Biochemist: The target is the citrate lyase acyl carrier protein from Cetobacterium: MEIKVKAVAGTLESSDIYIILEPNTNGIELEMESVVMGQYGEDVKRVILESLEELGVTSAKIFVNDKGAIEPVIKSRIQTVVTRAAQQKFTWK

The starting design is a 67-residue minibinder: QSPLAELFRLFFKYATPDQLKELKKRFKDAKIRIDEDGNVSVELDDDKVDDVIDYMNDFLKKALANQ

Folding the sequences together gives this model.
């Protein structure tokens, strides 16, 4: 999906993830904060990058503030923010 | 399965009958289907997506803390 506008998804609550996504022309730029950075930071980053690849996002600037979200929540918030930013209709099948 | 379907799969794993009744009441306009193989599909209005994810995350946060 082509990223067309800035969008946000998620919350700053415990066990959640807050995501800001905006257009970029030079690939994926990820800035990440996480309460689990030292122990699970690589896993959170991997889930984010894999989710973007699966959605066909090749260029975007993304800021993430993770408060310990489980993987299905991370994936769901990423799909939400990408769908909004690409101005597409949601599909959850 | 989609990420949202996975959230519902986890909900069904930990939910009591009363919690399932509450879910169906709160999101009665959502179409939730489970096929013969246990695969979950979900159809809901775009403006309900945040509410559903918030609800599932709040539920699972508490359910997994008791593990």
């Amino acid at each position: 999906m082509e990223i067309k506008v800035k969008a946000v998804a998620g919350t700053l609550e415990s066990s959640d993830i807050y995501i800001i996504l905006e257009p970029n022309t030079n690939g994926i730029e990820l800035e990440m904060e996480s309460v689990v950075m030292g122990q699970y930071g690589e896993d959170v980053k991997r889930v984010i990058l894999e989710s973007l690849e699966e959605l066909g996002v090749t260029s975007a600037k993304i800021f993430v503030n993770d408060k310990g979200a489980i993987e299905p929540v991370i994936k769901s918030r990423i799909q939400t923010v990408v769908t909004r930013a690409a101005q597409q209709k949601f599909t959850w099948k | 399965q989609s990420p949202l379907a996975e959230l519902f799969r986890l909900f069904f794993k930990y939910a009591t009958p009363d919690q399932l009744k509450e879910l169906k009441k709160r999101f009665k306009d959502a179409k939730i289907r489970i096929d013969e193989d246990g695969n979950v599909s979900v159809e809901l209005d775009d403006d309900k997506v945040d509410d559903v994810i918030d609800y599932m995350n709040d539920f699972l946060k508490k359910a997994l803390a008791n593990q």

How does it sit?

Structural biologist: Every structure and outcome here is a prediction, with no binding measurements behind it. The binder's first helix lies against target P72, K75 and S76. Its third helix runs from target F90, past R84 and R77, to S15 and I70. Binder S2, L4 and V49 gather around W92 in the target's tail. Each step changes the best design so far, the parent.

Biochemist: What do the swaps L10Y and N57F do?

Structural biologist: L10 grazes target I70 and P72, while N57 hydrogen-bonds to the target's S15 backbone and touches V73. The variant ranks far lower. F57 meets target V73, S76 and R77, but the binder shifts and its first helix loses contacts with P72. Trading a hydrogen bond for bulk may be responsible.

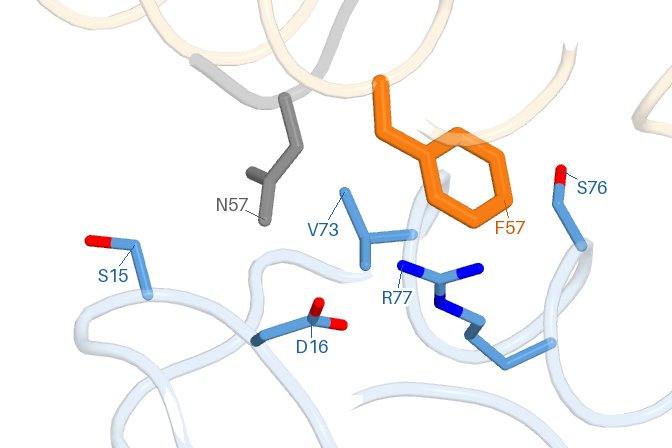
N57F near target S15, V73, S76 and R77, with the old side chain gray, the new one orange and target residues blue. Throughout, dashed lines are the polar contacts of just the one model drawn; the text follows the consensus of the predictions, so the two can differ.

Biochemist: And D46Y with L64P?

Structural biologist: At opposite ends of the third helix, D46 touches target F90 and L64 touches target I70. This comes out far behind in the prediction. Y46 rests on target R84 and F90, while P64 makes no lasting contact. Proline may disturb the helix.

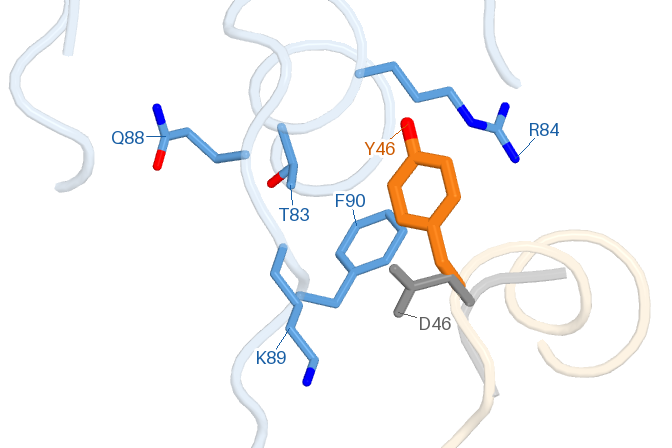
D46Y beside target R84 and F90.

Biochemist: What about D50W and K61S?

Structural biologist: In the same helix, D50 forms a salt bridge with target R84, and K61 hydrogen-bonds to target S14. The pair ranks far lower. The binder cannot be placed reliably, perhaps because two polar anchors disappear together.

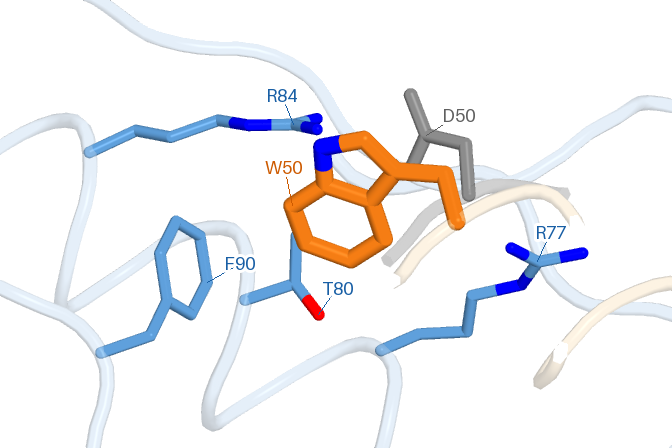
D50W, laid onto the parent's pose, near target R77 and R84.

Biochemist: How about V42Y with D50Y?

Structural biologist: V42, in a loop, only brushes target W92, and D50 pairs with target R84. The design falls far behind in the prediction, with no dependable pose. Losing the aspartate is a suspect shared with the previous step, so Y42 cannot be judged separately.

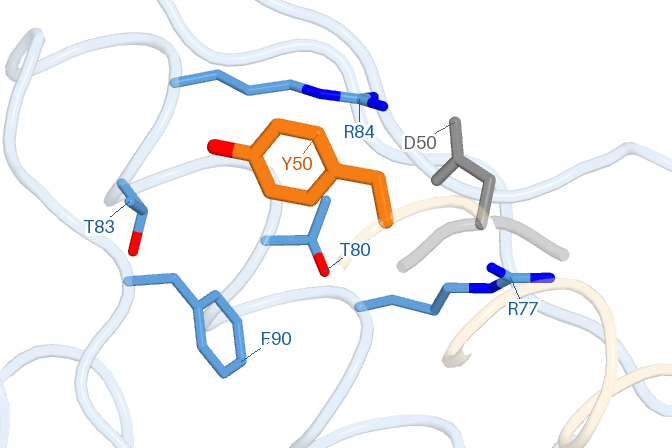
D50Y among target R77, T80 and R84.

Biochemist: And L44F with I53D?

Structural biologist: Loop residue L44 grazes target W92, while I53, midway along the third helix, lies against target S76 and R77. This ranks far lower, and its placement is uncertain. Aspartate might seem suited to a nearby arginine, but burying a charge where isoleucine fits is probably costly.

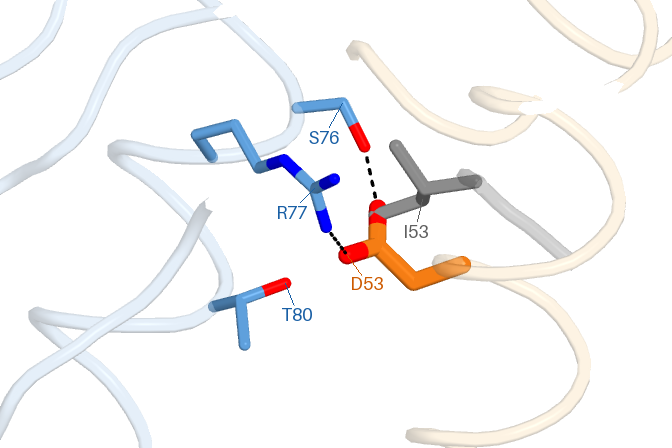
I53D beside target S76, R77 and T80.

Biochemist: What happens with S2W and L64V?

Structural biologist: S2 hydrogen-bonds to the backbone of target W92, and L64 touches target I70. The prediction puts the variant far behind. W2 lies against target Q79, W92 and K93 without that bond, and the shorter V64 loses target I70. The added ring apparently cannot offset those losses.

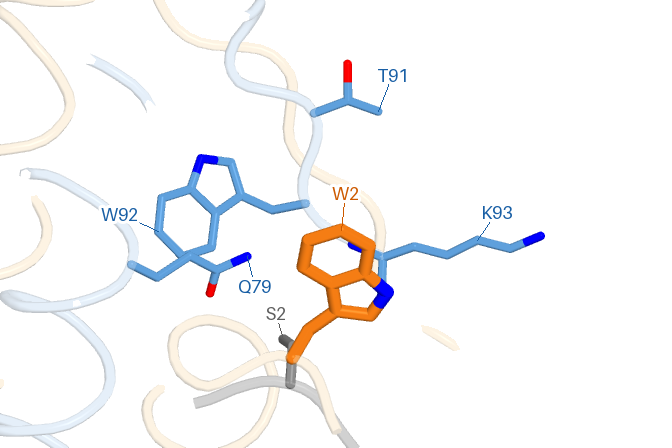
S2W near target Q79, W92 and K93.

Biochemist: What about L10V and V42F?

Structural biologist: Both old residues make only glancing contact, L10 with target I70 and P72, V42 with target W92. This ranks higher and becomes the parent. F42 settles against target W92 and K93, while V10 stays marginal. Binder E6 gains a salt bridge to target K75, and L7 reaches target V73. A phenyl ring plausibly suits the tryptophan and the lysine's hydrocarbon stem, though either swap may contribute.

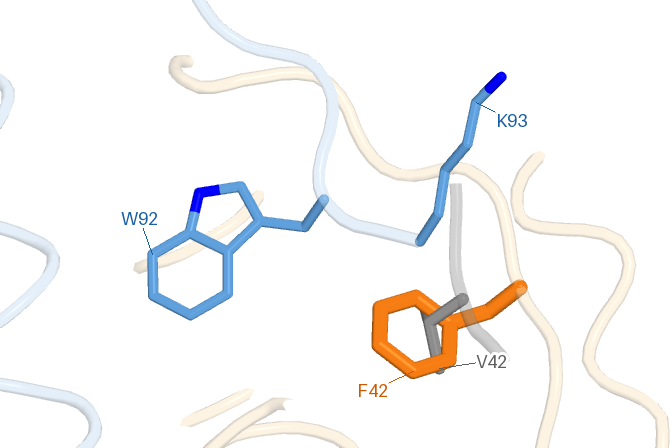
V42F beside target W92 and K93.

Biochemist: And S41T with D58R?

Structural biologist: Neither S41, on the second strand, nor D58, on the third helix, touches the target consistently. The pair comes out ahead in the prediction, and both swaps join the parent. R58 forms a salt bridge with target E13, T41 still has no steady partner, and binder D46 gains a hydrogen bond to the target's F90 backbone. Matching the glutamate's charge with an opposite one is the likeliest explanation, although it is not isolated.

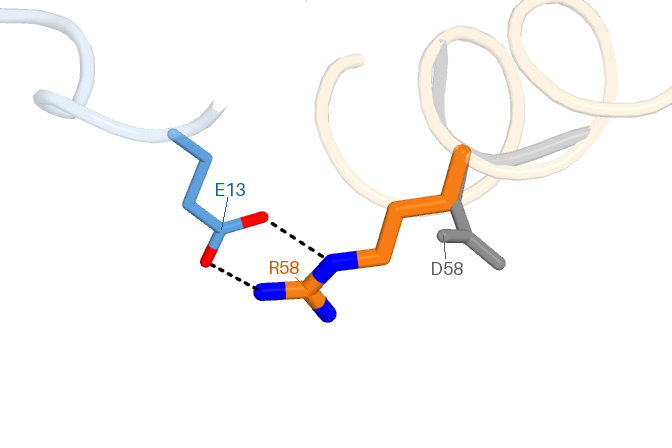
D58R and target E13.

Biochemist: How do D46T and D54T fare?

Structural biologist: D46 now hydrogen-bonds to target F90 and W92. D54 pairs with target R77 but sits near the target's acidic D16. The variant ranks lower. T46 keeps the bond to W92 but loses F90, and T54 offers R77 only a hydrogen bond. Those losses may outweigh any relief from repulsion.

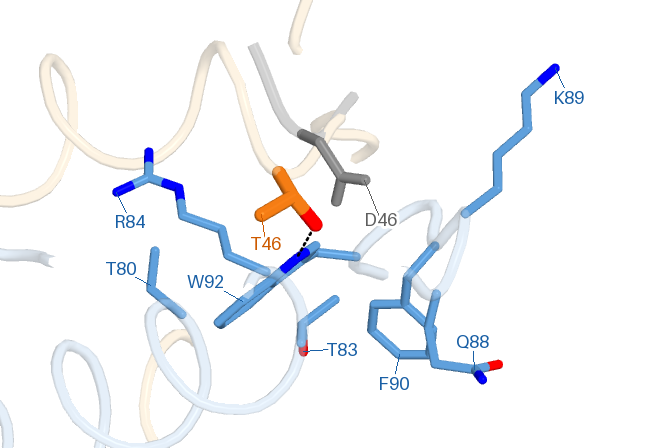
D46T among target T83, R84, F90 and W92.

Biochemist: What about S2Y and P3E?

Structural biologist: S2 bonds to the target's K93 backbone, and P3 nestles against target K75 and S76. This lands far behind in the prediction. Both replacements merely skim the surface, and binder L4 loses its backbone bond to target S76. The start of the first helix may need compact residues to sit closely.

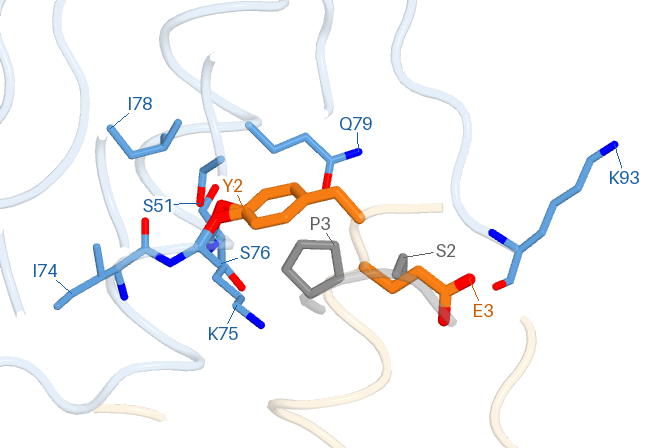
P3E and S2Y near target K75, S76, Q79 and K93.

Biochemist: And L44P with D45G?

Structural biologist: L44 shares a backbone hydrogen bond with target W92, while D45 grazes target F90 and T91. The result ranks far lower. The binder shifts, taking P44 to target T83, Q87 and Q88. Proline lacks an amide hydrogen and glycine adds flexibility, so either could undo the backbone pairing.

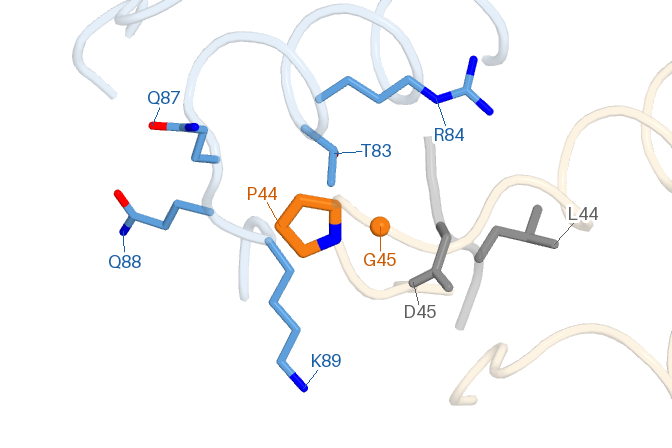
L44P and D45G near target T83, Q87 and Q88, with the parent laid onto the new pose.

Biochemist: What do E6W and F42L do?

Structural biologist: In this parent E6 just brushes target P72, and F42 covers target W92 and K93. The variant comes out behind in the prediction. W6 gains target E71, P72 and K75. L42 keeps W92, adding a backbone bond, but both it and binder E43 lose target K93. That may cost more than W6 adds.

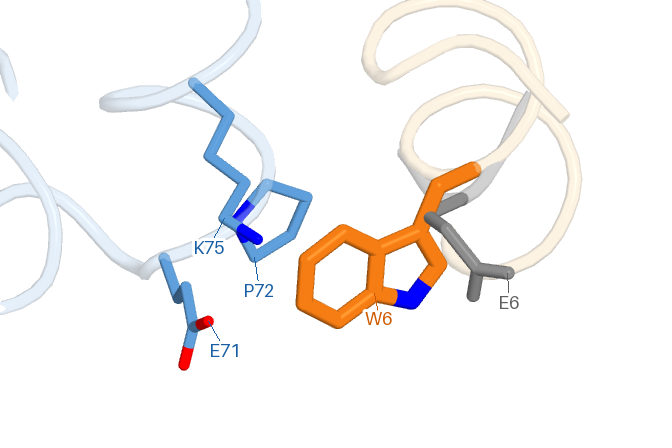
E6W beside target E71, P72 and K75.

Biochemist: How about L4S and D45Y?

Structural biologist: L4 leans on target W92 and bonds through its backbone to target S76, while D45 is peripheral. Together the swaps rank far lower. S4 still touches W92 and bonds to target Q79, but binder P3 loses target S76, and Y45 finds no steady partner. Removing the leucine probably reseats the first helix.

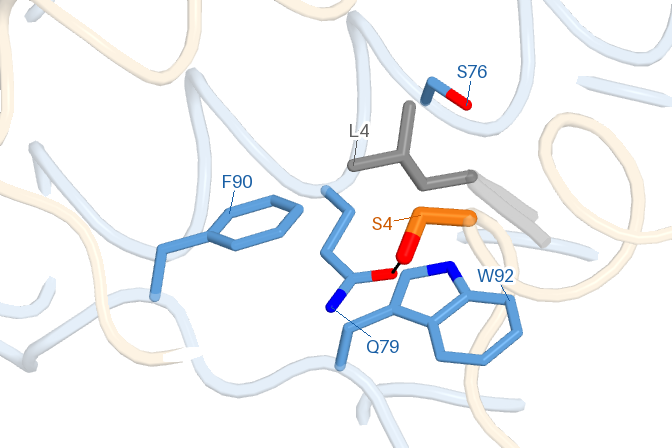
L4S among target S76, Q79 and W92.

Biochemist: And F42E with D46F?

Structural biologist: F42 rests on target W92 and K93, and D46 bonds to target F90 and W92. The prediction leaves this pair far behind. E42 loses steady contact despite the nearby lysine. F46 touches target T83, Q88, K89 and F90 but gives up both of the aspartate's bonds. Each position seems to receive the chemistry that suits the other.

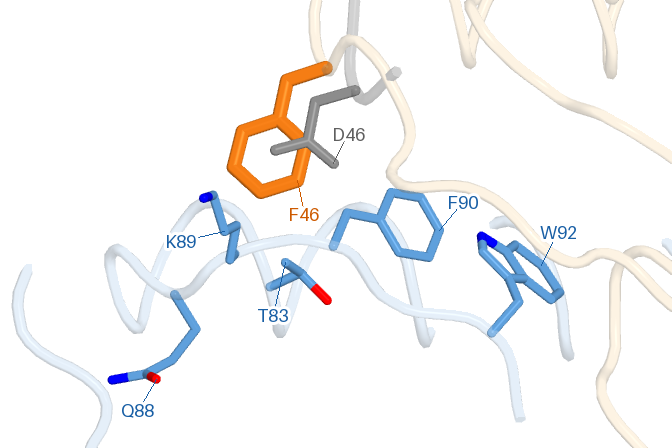
D46F among target T83, Q88, K89 and F90.

Biochemist: What about F42V and L64K?

Structural biologist: This removes the ring from target W92 and K93, and replaces a leucine that now only grazes target I70. It ranks far lower. V42 makes a backbone bond with W92 without the ring's packing, and binder E43 loses its salt bridge to K93. K64 remains marginal, which points toward position 42 as the cause.

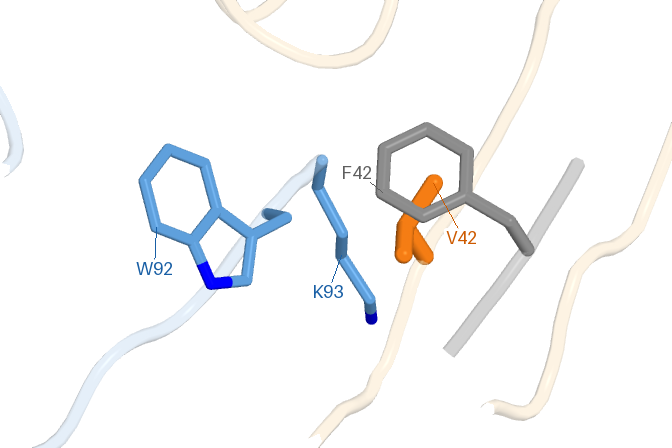
F42V beside target W92 and K93.

Biochemist: And D46N with V49A?

Structural biologist: D46 bonds to target F90 and W92, and V49 touches that same tryptophan. The variant ranks about level, so the parent stays. N46 bonds to both residues and to the target's T80 backbone, while A49 hardly reaches the target. Hydrogen bonding may matter more than charge at 46, though a gain there could mask a loss at 49.

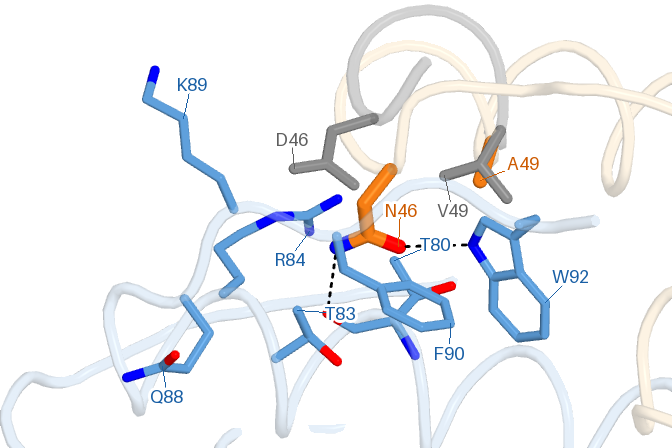
D46N and V49A near target T80, F90 and W92.

Biochemist: What happens with E6K and L44R?

Structural biologist: E6 skims target P72, and L44 pairs with the backbone of target W92. This comes out far behind in the prediction. K6 sits near the like-charged target K75, and R44 loses the pairing, only brushing target K89 and F90. Repulsion and a displaced loop could both contribute.

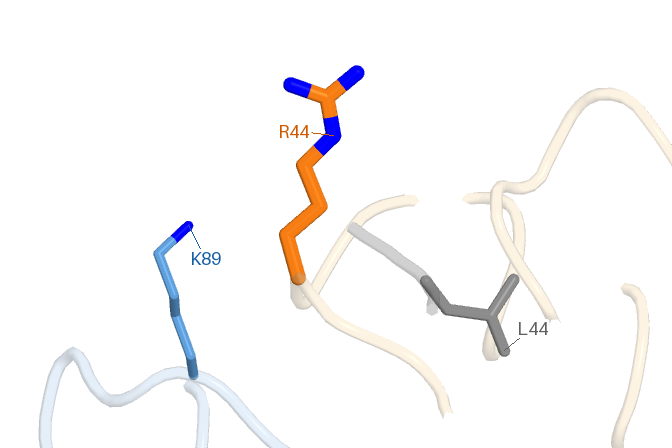
L44R near target K89, with the parent laid onto the new pose.

Biochemist: Which design is best overall?

Structural biologist: The one carrying L10V, S41T, V42F and D58R, which ranks higher than the start and has a confidently predicted interface: QSPLAELFRVFFKYATPDQLKELKKRFKDAKIRIDEDGNVTFELDDDKVDDVIDYMNRFLKKALANQ

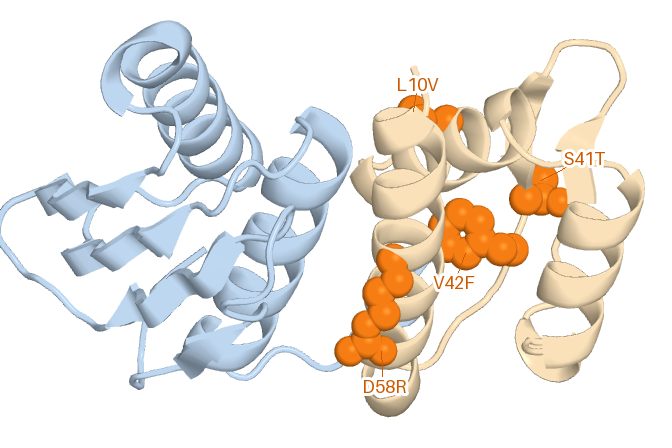
The final complex, with the target pale blue, the binder pale orange and side chains that differ from the start as orange spheres.

Biochemist: So what does this target want from a binder?

Structural biologist: The swaps come in pairs, so individual preferences are inferences. The predictions favor a close fit around the target's tail, F90 to K93. The binder supplies phenylalanine at 42 and leucine at 4 for packing, glutamate at 43 for the lysine, backbone pairing at 44, and aspartate or asparagine at 46 for hydrogen bonds. Compact S2 and P3 appear to help seat the first helix.

Along the third helix, they favor hydrophobic I53 flanked by acids at 50 and 54, facing target R77 and R84. Beyond these, binder N57 and K61 hydrogen-bond to target S15 and S14, and arginine at 58 meets target E13.

They disfavor aromatic rings in place of the polar residues at binder positions 2, 46, 50 and 57, aspartate at 53, proline at 44 or 64, and a positive charge beside target K75. Extra contact seems to help little when existing hydrogen bonds and salt bridges are given up for it.